Side-chain swaps in an antibody against a YCII-related domain-containing protein

The surface that concerned us was a mostly helical patch on a YCII-related domain-containing protein. It mixed nonpolar side chains, including prolines, a leucine and a valine, with acidic, basic and amide groups, and it took in an arginine from a strand.

The target had this sequence: MFIVTVTYTAPLEDVEPLRPAHGDWLKQQIARRTLLVAGRQKALTGGVYLAPQMPVEDLGRLLATDPYVVGGVADHTVTEFTPHLVVPGLEALTVYE

The binder was an antibody Fv that began as: VH: QVQLQESGPGLVKPSETLSLTCTVSGFTGRFYDDHWVRQAPGKGLEWLGVIETGEPPLYNTPFTSRLTISVDTSKNQFSLKLSSVTAADTAVYYCARDAGPDSYHWGQGTLVTVSS VL: EIVLTQSPDFQSVTPKEKVTITCRASQSVLSALHWYQQKPDQSPKLLIKHATSLMSGIPSRFSGSGSGTDFTLTINSLEAEDAATYYCQQSFKSPYTFGQGTKLEIK

Co-folded model of the target and the binder:
């Protein structure tokens, strides 16, 4: 699985006009299950996504379509991890190798 | 079935405030964008603004000083207030909710006439 | 502000014909371009979301294509009920904007 950290690289006044398009993009990824969780950082410095296991190149291509990236107002960083422990009901998140 | 219904006065006097409410029924999601759009008689569509769950509203540039969009999530309603109206604000006003690829719904619209 | 220009403004068409409506954006909107149908005295009805995605309940004769600045709505076999005004709309960047509309009439 992946944790994606989104960091704004522009003032909030330049981010805000793209926020509805970004939100729409997130709704698309949630509907497609290419992202599982998306949230805004409380410090208003960006956001955090949780992505399911996929080829890292596919995640990179997906993230490049984010309106914040296309509009030049945010960057993504990606941390891959293996979910060893999950609560009951989330067993589908575990990765087998 | 998701349904949206605009409500409010159909006649507003010049210089007063236009006030509309959109009531949403049949919807159970927690994250969505609520829009107001208007259409002057015989004219095209004009986007007024949006309020996204948990975010401050965004307004179309001509309206930034007179438009307020707000939401009451407990009643599944959102509202529009447009101050200092003139005859140019006469239009059919539509509300809409976008909750994802398969969840985008419009109200039937309500005509608001600004006249003395 | 992103200007959307539709073509044609008006078209008189015969049933069963293929109809093509274009929308050109003044700058790229990626795929954040949507198509609406509006019949007289009705609210707009979303046909196509994100340039190509047909909404549930919309007949398969409708399709959308394009990305960036050039977009097309196609009706492959026009039916009488398709007489309406069609709008494109971008949601890439606030303020959202609509095209001027394309009116289709039946001959």
């Amino acid at each position: 699985m992946f944790i994606v950290t989104v960091t704004y690289t522009a003032p909030l006044e330049d981010v805000e006009p793209l926020r509805p398009a970004h939100g729409d993009w997130l709704k698309q990824q949630i509907a497609r299950r290419t992202l599982l969780v998306a949230g805004r950082q409380k410090a208003l410095t960006g956001g955090v996504y949780l992505a399911p296991q996929m080829p890292v190149e596919d995640l990179g291509r997906l993230l490049a379509t984010d309106p914040y990236v296309v509009g030049g107002v945010a960057d993504h960083t990606v941390t891959e991890f293996t979910p060893h422990l999950v609560v009951p009901g989330l067993e589908a998140l575990t990765v087998y190798e | 079935q998701v349904q949206l219904q605009e409500s409010g006065p159909g006649l507003v006097k010049p210089s007063e405030t236009l006030s509309l409410t959109c009531t949403v029924s049949g919807f159970t999601g927690r994250f969505y964008d609520d829009h107001w759009v208007r259409q002057a008689p015989g004219k095209g569509l004009e986007w007024l603004g949006v309020i996204e769950t948990g975010e401050p509203p965004l307004y179309n540039t001509p309206f930034t000083s007179r438009l307020t969009i707000s939401v009451d999530t407990s009643k599944n309603q959102f509202s529009l207030k447009l101050s200092s109206v003139t005859a140019a604000d006469t239009a059919v006003y539509y509300c809409a909710r976008d909750a994802g690829p398969d969840s985008y719904h419009w109200g039937q619209g309500t005509l608001v006439t600004v006249s003395s | 502000e992103i200007v959307l220009t539709q073509s044609p403004d008006f078209q008189s068409v015969t049933p069963k014909e293929k109809v093509t409506i274009t929308c050109r954006a003044s700058q790229s909107v990626l795929s954040a371009l949507h198509w609406y149908q509006q019949k007289p005295d009705q609210s707009p009805k979303l046909l196509i979301k994100h340039a190509t995605s047909l909404m549930s309940g919309i007949p398969s004769r409708f399709s959308g294509s394009g990305s960036g600045t050039d977009f097309t709505l196609t009706i492959n076999s026009l039916e009488a009920e398709d007489a309406a005004t069609y709008y494109c709309q971008q949601s890439f960047k606030s303020p959202y904007t609509f095209g001027q509309g394309t009116k289709l009439e039946i001959k």

All the structures were computed, and the effects were judged from their modelled interfaces, without any measurement. Residues were numbered sequentially along each chain, with no antibody numbering scheme. Each step applied one or more swaps to the parent, meaning the best design up to that point, and was compared with it.

We began with heavy P101Y in CDR-H3 and light K49R in the framework. The starting antibody could not be placed reliably on the target, so neither old residue had known partners. The pair was predicted to destabilize the complex. Trading a rigid proline for an aromatic ring, and one positive group for another, left the placement uncertain, with no contacts to explain the loss.

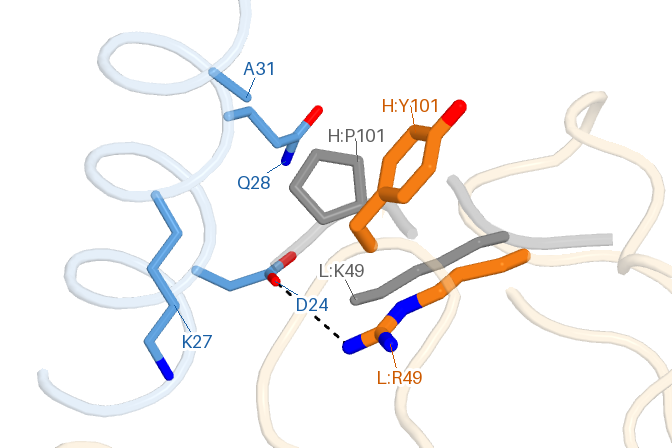
Heavy P101Y and light K49R with target D24, K27, Q28 and A31, showing old side chains in gray, new ones in orange and target residues in blue. Throughout, dashed lines are the polar contacts of just the one model drawn; the text goes by what most predictions agree on, which may be fewer bonds.

The second step combined heavy E52F in CDR-H2 with light S91I in CDR-L3, replacing polar residues whose contacts were undefined. Predicted affinity was lower. Both loops became more hydrophobic, but the model gave no dependable picture of where the added bulk went.

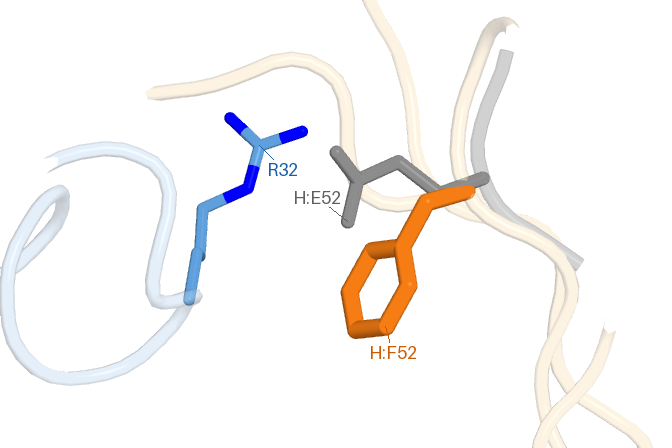
Heavy E52F with target R32, the parent superimposed on the variant's pose.

Again from the start came heavy D33Y in CDR-H1 and light S91R, with no partners established for the aspartate or the serine. These swaps were also predicted to destabilize the complex. They made the binding surface more positive, although without a settled orientation we could not tie the result to charge.

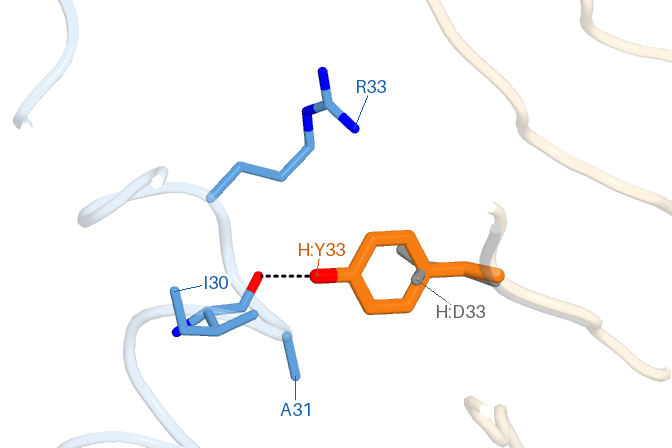
Heavy D33Y with target I30, A31 and R33, the parent superimposed on the variant's pose.

The fourth step was heavy E52V alone, removing a glutamate whose neighbors on the target were still unknown. It lowered predicted affinity, and the valine had no trustworthy contacts either. As a single swap, it suggested that this position preferred glutamate to a small nonpolar branch.

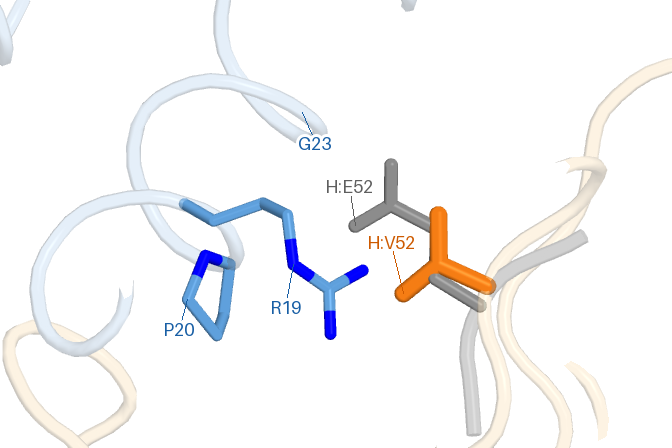
Heavy E52V with target R19, P20 and G23.

Heavy D33E/L58H lengthened an acid in CDR-H1 and put a polar ring in place of a leucine in CDR-H2. Neither original residue had assignable contacts. The computed complex was less stable than the parent's, and its geometry was too uncertain to say which swap mattered.

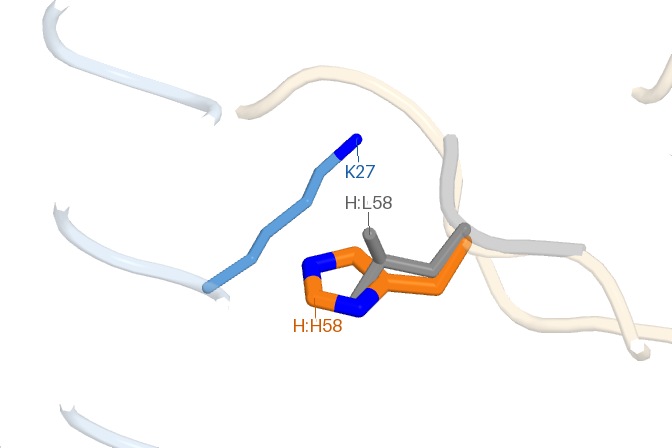
Heavy L58H with target K27, the parent overlaid on the variant's pose.

Light H50S/S91K removed a ring from CDR-L2 and added a long, positive side chain to CDR-L3, again at positions with undefined partners. Predicted affinity fell, and the structure offered no reason. Isoleucine, arginine and lysine at light 91 had each appeared in a poorer variant, though always beside another swap.

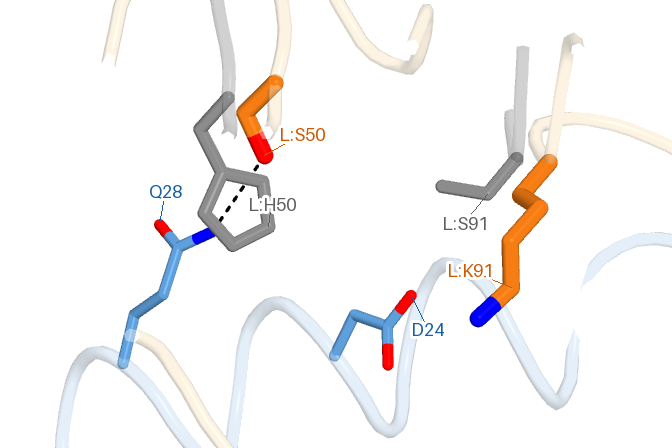
Light H50S/S91K with target D24 and Q28.

The seventh step, light S94T, added a methyl group to a CDR-L3 serine that had no established contacts. This was predicted to stabilize the complex, and the variant became the parent. The antibody now had a well-defined position, with light T94 resting against target P20 and forming a hydrogen bond, backbone to backbone, with target P17. Serine could in principle have made that same bond. The likelier contribution of threonine was its branched side chain, which may have steadied the loop while offering the proline a little nonpolar surface.

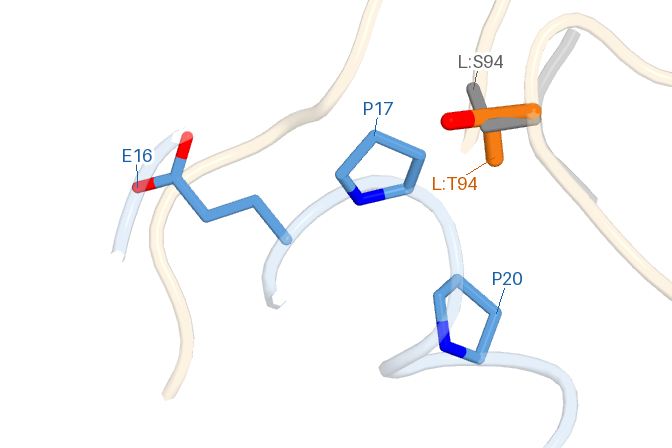
Light S94T with target E16, P17 and P20.

Next was heavy E52Y/L58P. In the parent, heavy E52 lay against target R19 and P20 and formed a salt bridge with the arginine, while heavy L58 covered target E16, R19 and P20. Predicted affinity was much lower, and the variant lost its defined placement. Tyrosine could not replace the charge pairing, and proline may have distorted the backbone as well as shortening the side chain's reach. Either could have done the damage.

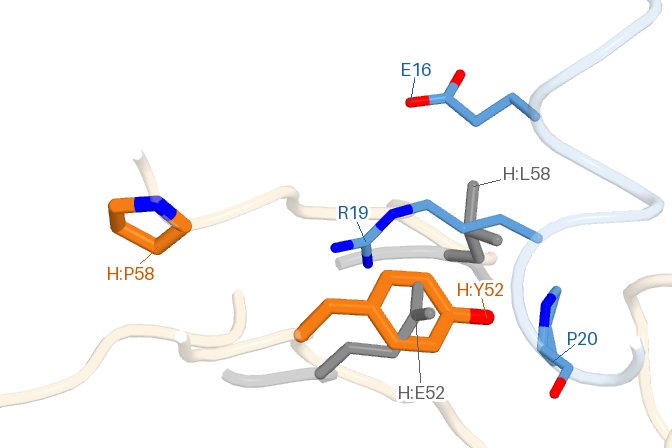
Heavy E52Y/L58P with target E16, R19 and P20.

Heavy L58D/P101D put acids in place of that same leucine and of a proline that leaned on target Q28 and A31. The pair was predicted to destabilize the complex greatly, and no reliable arrangement remained. Covering a charged group usually costs favorable contact with water, so aspartate probably suited these packing sites poorly. At heavy 58 it may also have been repelled by target E16.

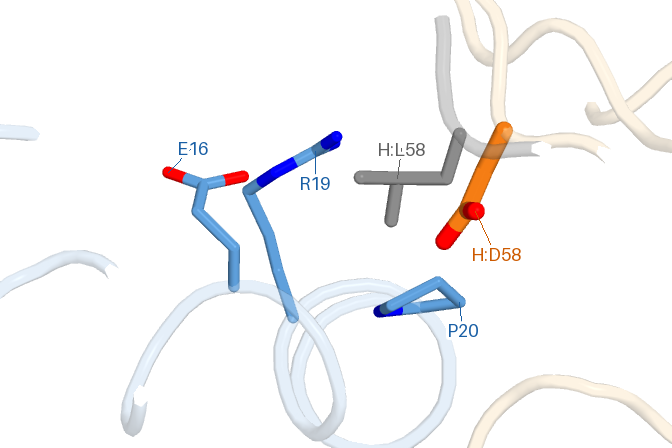
Heavy L58D with target E16, R19 and P20.

In the tenth step the swaps were light H50V/T94V. The histidine had hydrogen-bonded to target D24 and Q28, and the threonine had met target P17 and P20. Predicted affinity dropped sharply, and the orientation became uncertain. Valine had no side-chain group to replace the histidine's bonds, a plausible cause. At light 94 it kept threonine's shape but lacked its hydroxyl, a loss that was never tested separately.

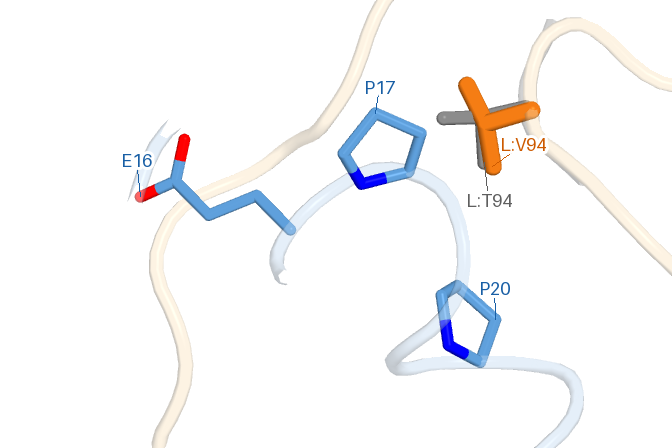
Light T94V with target E16, P17 and P20.

Light A32Y/K93Y changed a CDR-L1 alanine with no consistent target contact and a CDR-L3 lysine lying along target P17 and L18. The result was a large rise in predicted affinity, and both swaps were carried forward. Light Y32 reached target D24 and P67, light Y93 kept the lysine's partners, and the unchanged light Y96 came against target P20. The ring at light 32 probably filled vacant space, while the one at light 93 may have matched its nonpolar neighbors better than lysine had. The gain belonged to the pair.

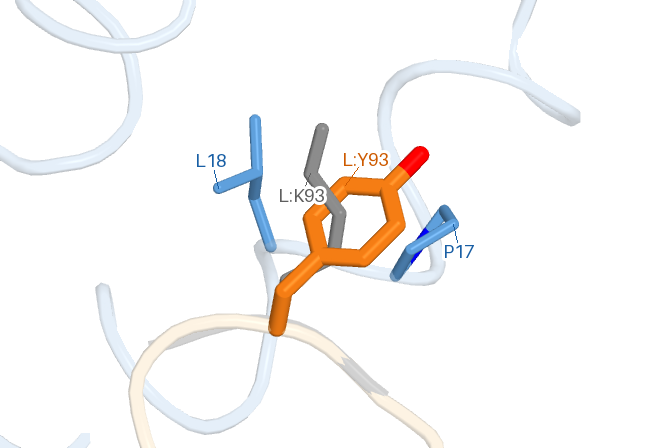
Light K93Y with target P17 and L18.

From that parent came light L30A/Y96F. The leucine, in CDR-L1, had touched target V70, and the tyrosine, in CDR-L3, had touched target P20. Together the swaps were predicted to stabilize the complex, and this design took over as parent. Light A30 made no lasting contact, while light F96 stayed on target P20. Shedding a hydroxyl beside a proline might have helped, but the contacts alone did not explain the improvement.

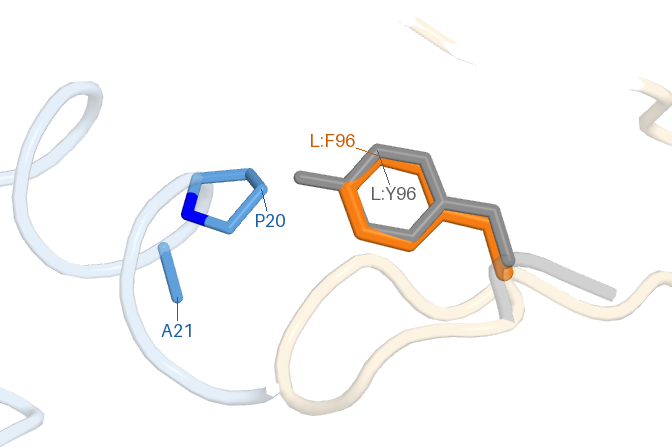
Light Y96F with target P20 and A21.

The thirteenth step paired heavy G100Q with light H50N. The CDR-H3 glycine had only grazed target K27, whereas the histidine both pressed against and hydrogen-bonded to target D24 and Q28. Predicted affinity came out lower. Heavy Q100 gained a hydrogen bond to target D24 and lay against it and target K27, but light N50 scarcely reached the histidine's partners. Heavy P101 also lost its packing with target Q28, as did light Y32 with target D24. The new contacts apparently failed to repay those losses, in keeping with the poor showing of the variant with valine at light 50.

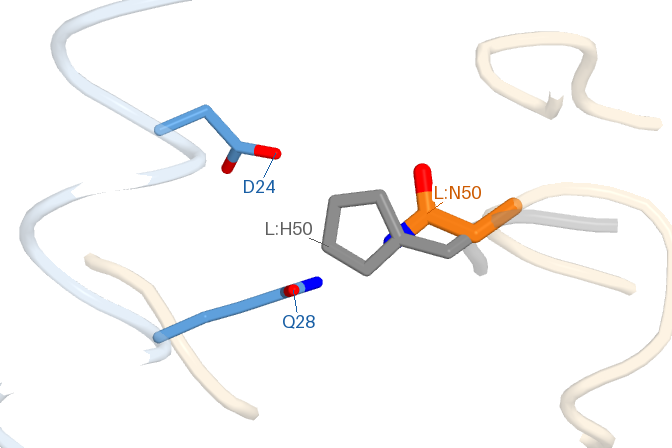
Light H50N with target D24 and Q28.

Heavy D98E lengthened a CDR-H3 acid that sat close to the likewise negative target D24. Predicted affinity was essentially unchanged, so the parent stayed. The glutamate formed a salt bridge with target K27 but remained near target D24. The likely repulsion was thus unresolved, and the added attraction may have been offset by the cost of ordering a longer side chain.

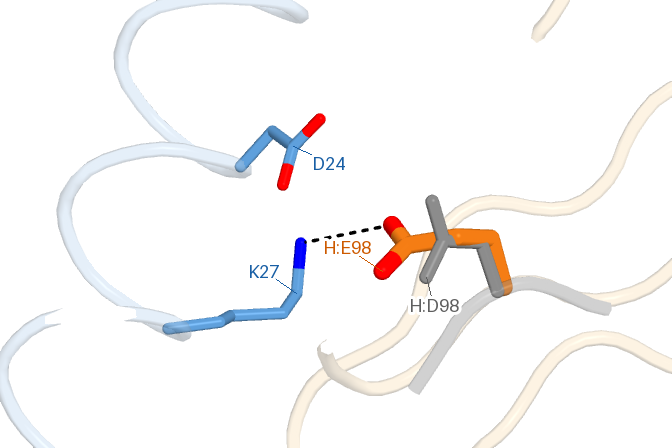
Heavy D98E with target D24 and K27.

Then heavy A99Q was joined with light Y93M. The alanine, in CDR-H3, had brushed target K27, and the tyrosine had covered target P17 and L18. The modelled complex was about as stable as before, and neither swap was kept. Heavy Q99 stayed at the margin, while light M93 covered the same residues as the ring had. That suggested light 93 could do its job with nonpolar bulk, aromatic or otherwise.

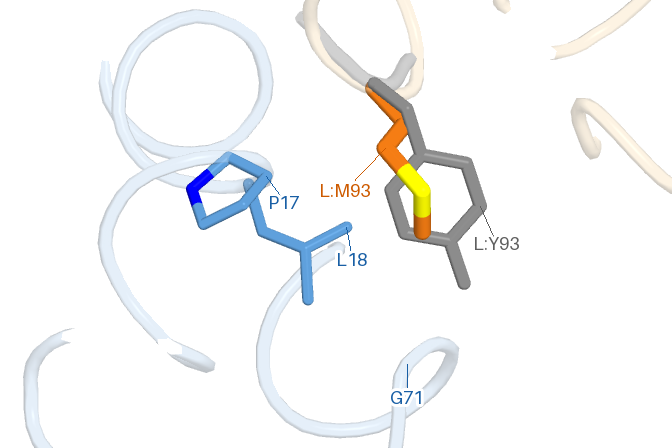
Light Y93M with target P17, L18 and G71.

Heavy A99D and light F96Y revisited the alanine beside target K27 and the ring on target P20. Predicted affinity held level, leaving the parent in place. The aspartate hardly engaged the lysine despite its opposite charge, and the restored tyrosine still met the proline. Either ring therefore seemed acceptable at light 96, a caution against crediting the twelfth step to phenylalanine alone.

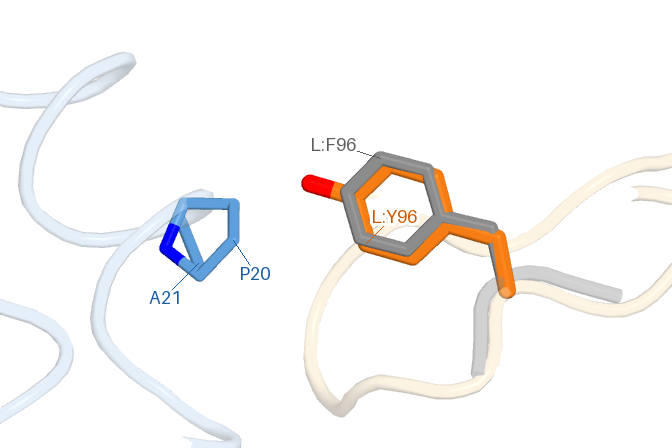
Light F96Y with target P20 and A21.

Heavy E52Q/E55F removed two charges from CDR-H2. Both glutamates had formed salt bridges with target R19, and heavy E55 with target R40 as well. The swaps were predicted neither to stabilize nor to destabilize the complex appreciably, and were not retained. Heavy Q52 kept its packing and hydrogen-bonded to the side chain and backbone of target R19. Heavy F55 lay against both arginines, and the backbone of heavy G54 gained a hydrogen bond to target R40. These contacts probably compensated for the salt bridges. At heavy 52, glutamine preserved a shape and polar tip much like glutamate's, unlike the phenylalanine, valine and tyrosine tried earlier.

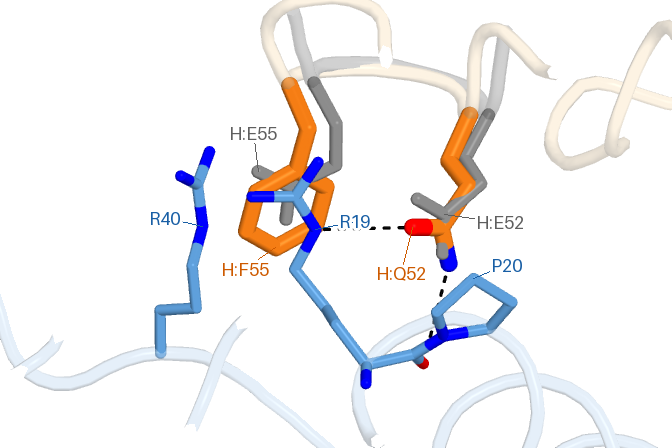
Heavy E52Q/E55F with target R19, P20 and R40.

Heavy E55Q/P101L replaced the glutamate that bridged target R19 and R40 and the proline that rested on target Q28 and A31. Little changed in predicted affinity, and the parent stood. Heavy Q55 remained against target R19 and hydrogen-bonded to target R40, while heavy L101 only skimmed the proline's partners. A neutral polar contact seemed adequate at heavy 55, and close packing at heavy 101 may have contributed little.

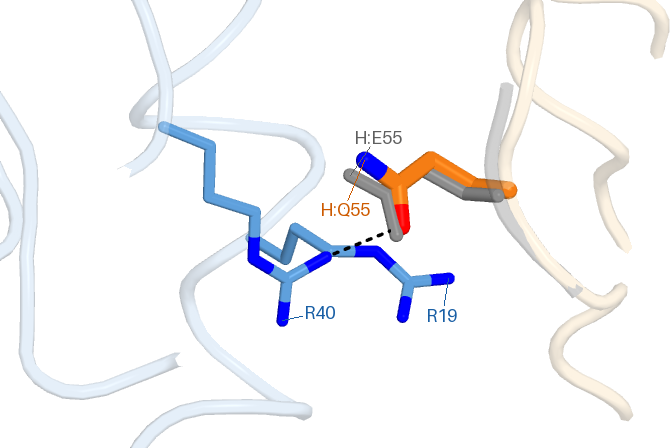
Heavy E55Q with target R19 and R40.

The best design overall was the one from the twelfth step, with light L30A/A32Y/K93Y/S94T/Y96F and an unchanged heavy chain. Its interface was confidently modelled, and its predicted affinity was far higher than that of the start.

Its sequence was: VH: QVQLQESGPGLVKPSETLSLTCTVSGFTGRFYDDHWVRQAPGKGLEWLGVIETGEPPLYNTPFTSRLTISVDTSKNQFSLKLSSVTAADTAVYYCARDAGPDSYHWGQGTLVTVSS VL: EIVLTQSPDFQSVTPKEKVTITCRASQSVASYLHWYQQKPDQSPKLLIKHATSLMSGIPSRFSGSGSGTDFTLTINSLEAEDAATYYCQQSFYTPFTFGQGTKLEIK

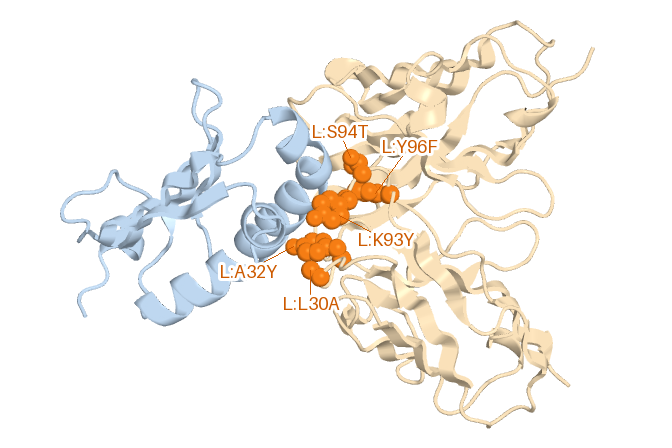
The whole final complex, with the target in pale blue, the binder in pale orange and side chains that differ from the start as orange spheres.

So what did this target want from a binder? Over its prolines and their nonpolar neighbors, the predictions favored close cover from the light chain. Threonine at light 94, beside target P17 and P20, was the one improvement shown by a swap on its own. Around it, the favored design placed tyrosine at light 32 against target D24 and P67, and kept the untested light F92 against target L18, P67 and V70. Tyrosine or methionine served at light 93, and phenylalanine or tyrosine at light 96, while alanine sufficed at light 30.

On the polar part of the surface, the predictions favored histidine at light 50 for target D24 and Q28, glutamate or glutamine at heavy 52 for target R19, and leucine alongside at heavy 58. Heavy D33 paired with target K27, and heavy 55 could meet target R19 and R40 with an acid, an amide or an aromatic ring. The things to avoid, inferred mostly from paired swaps, were nonpolar or aromatic residues at heavy 52, replacements for heavy D33, heavy L58 or light H50, and larger side chains at light 91. An extra salt bridge from heavy 98 brought no predicted gain.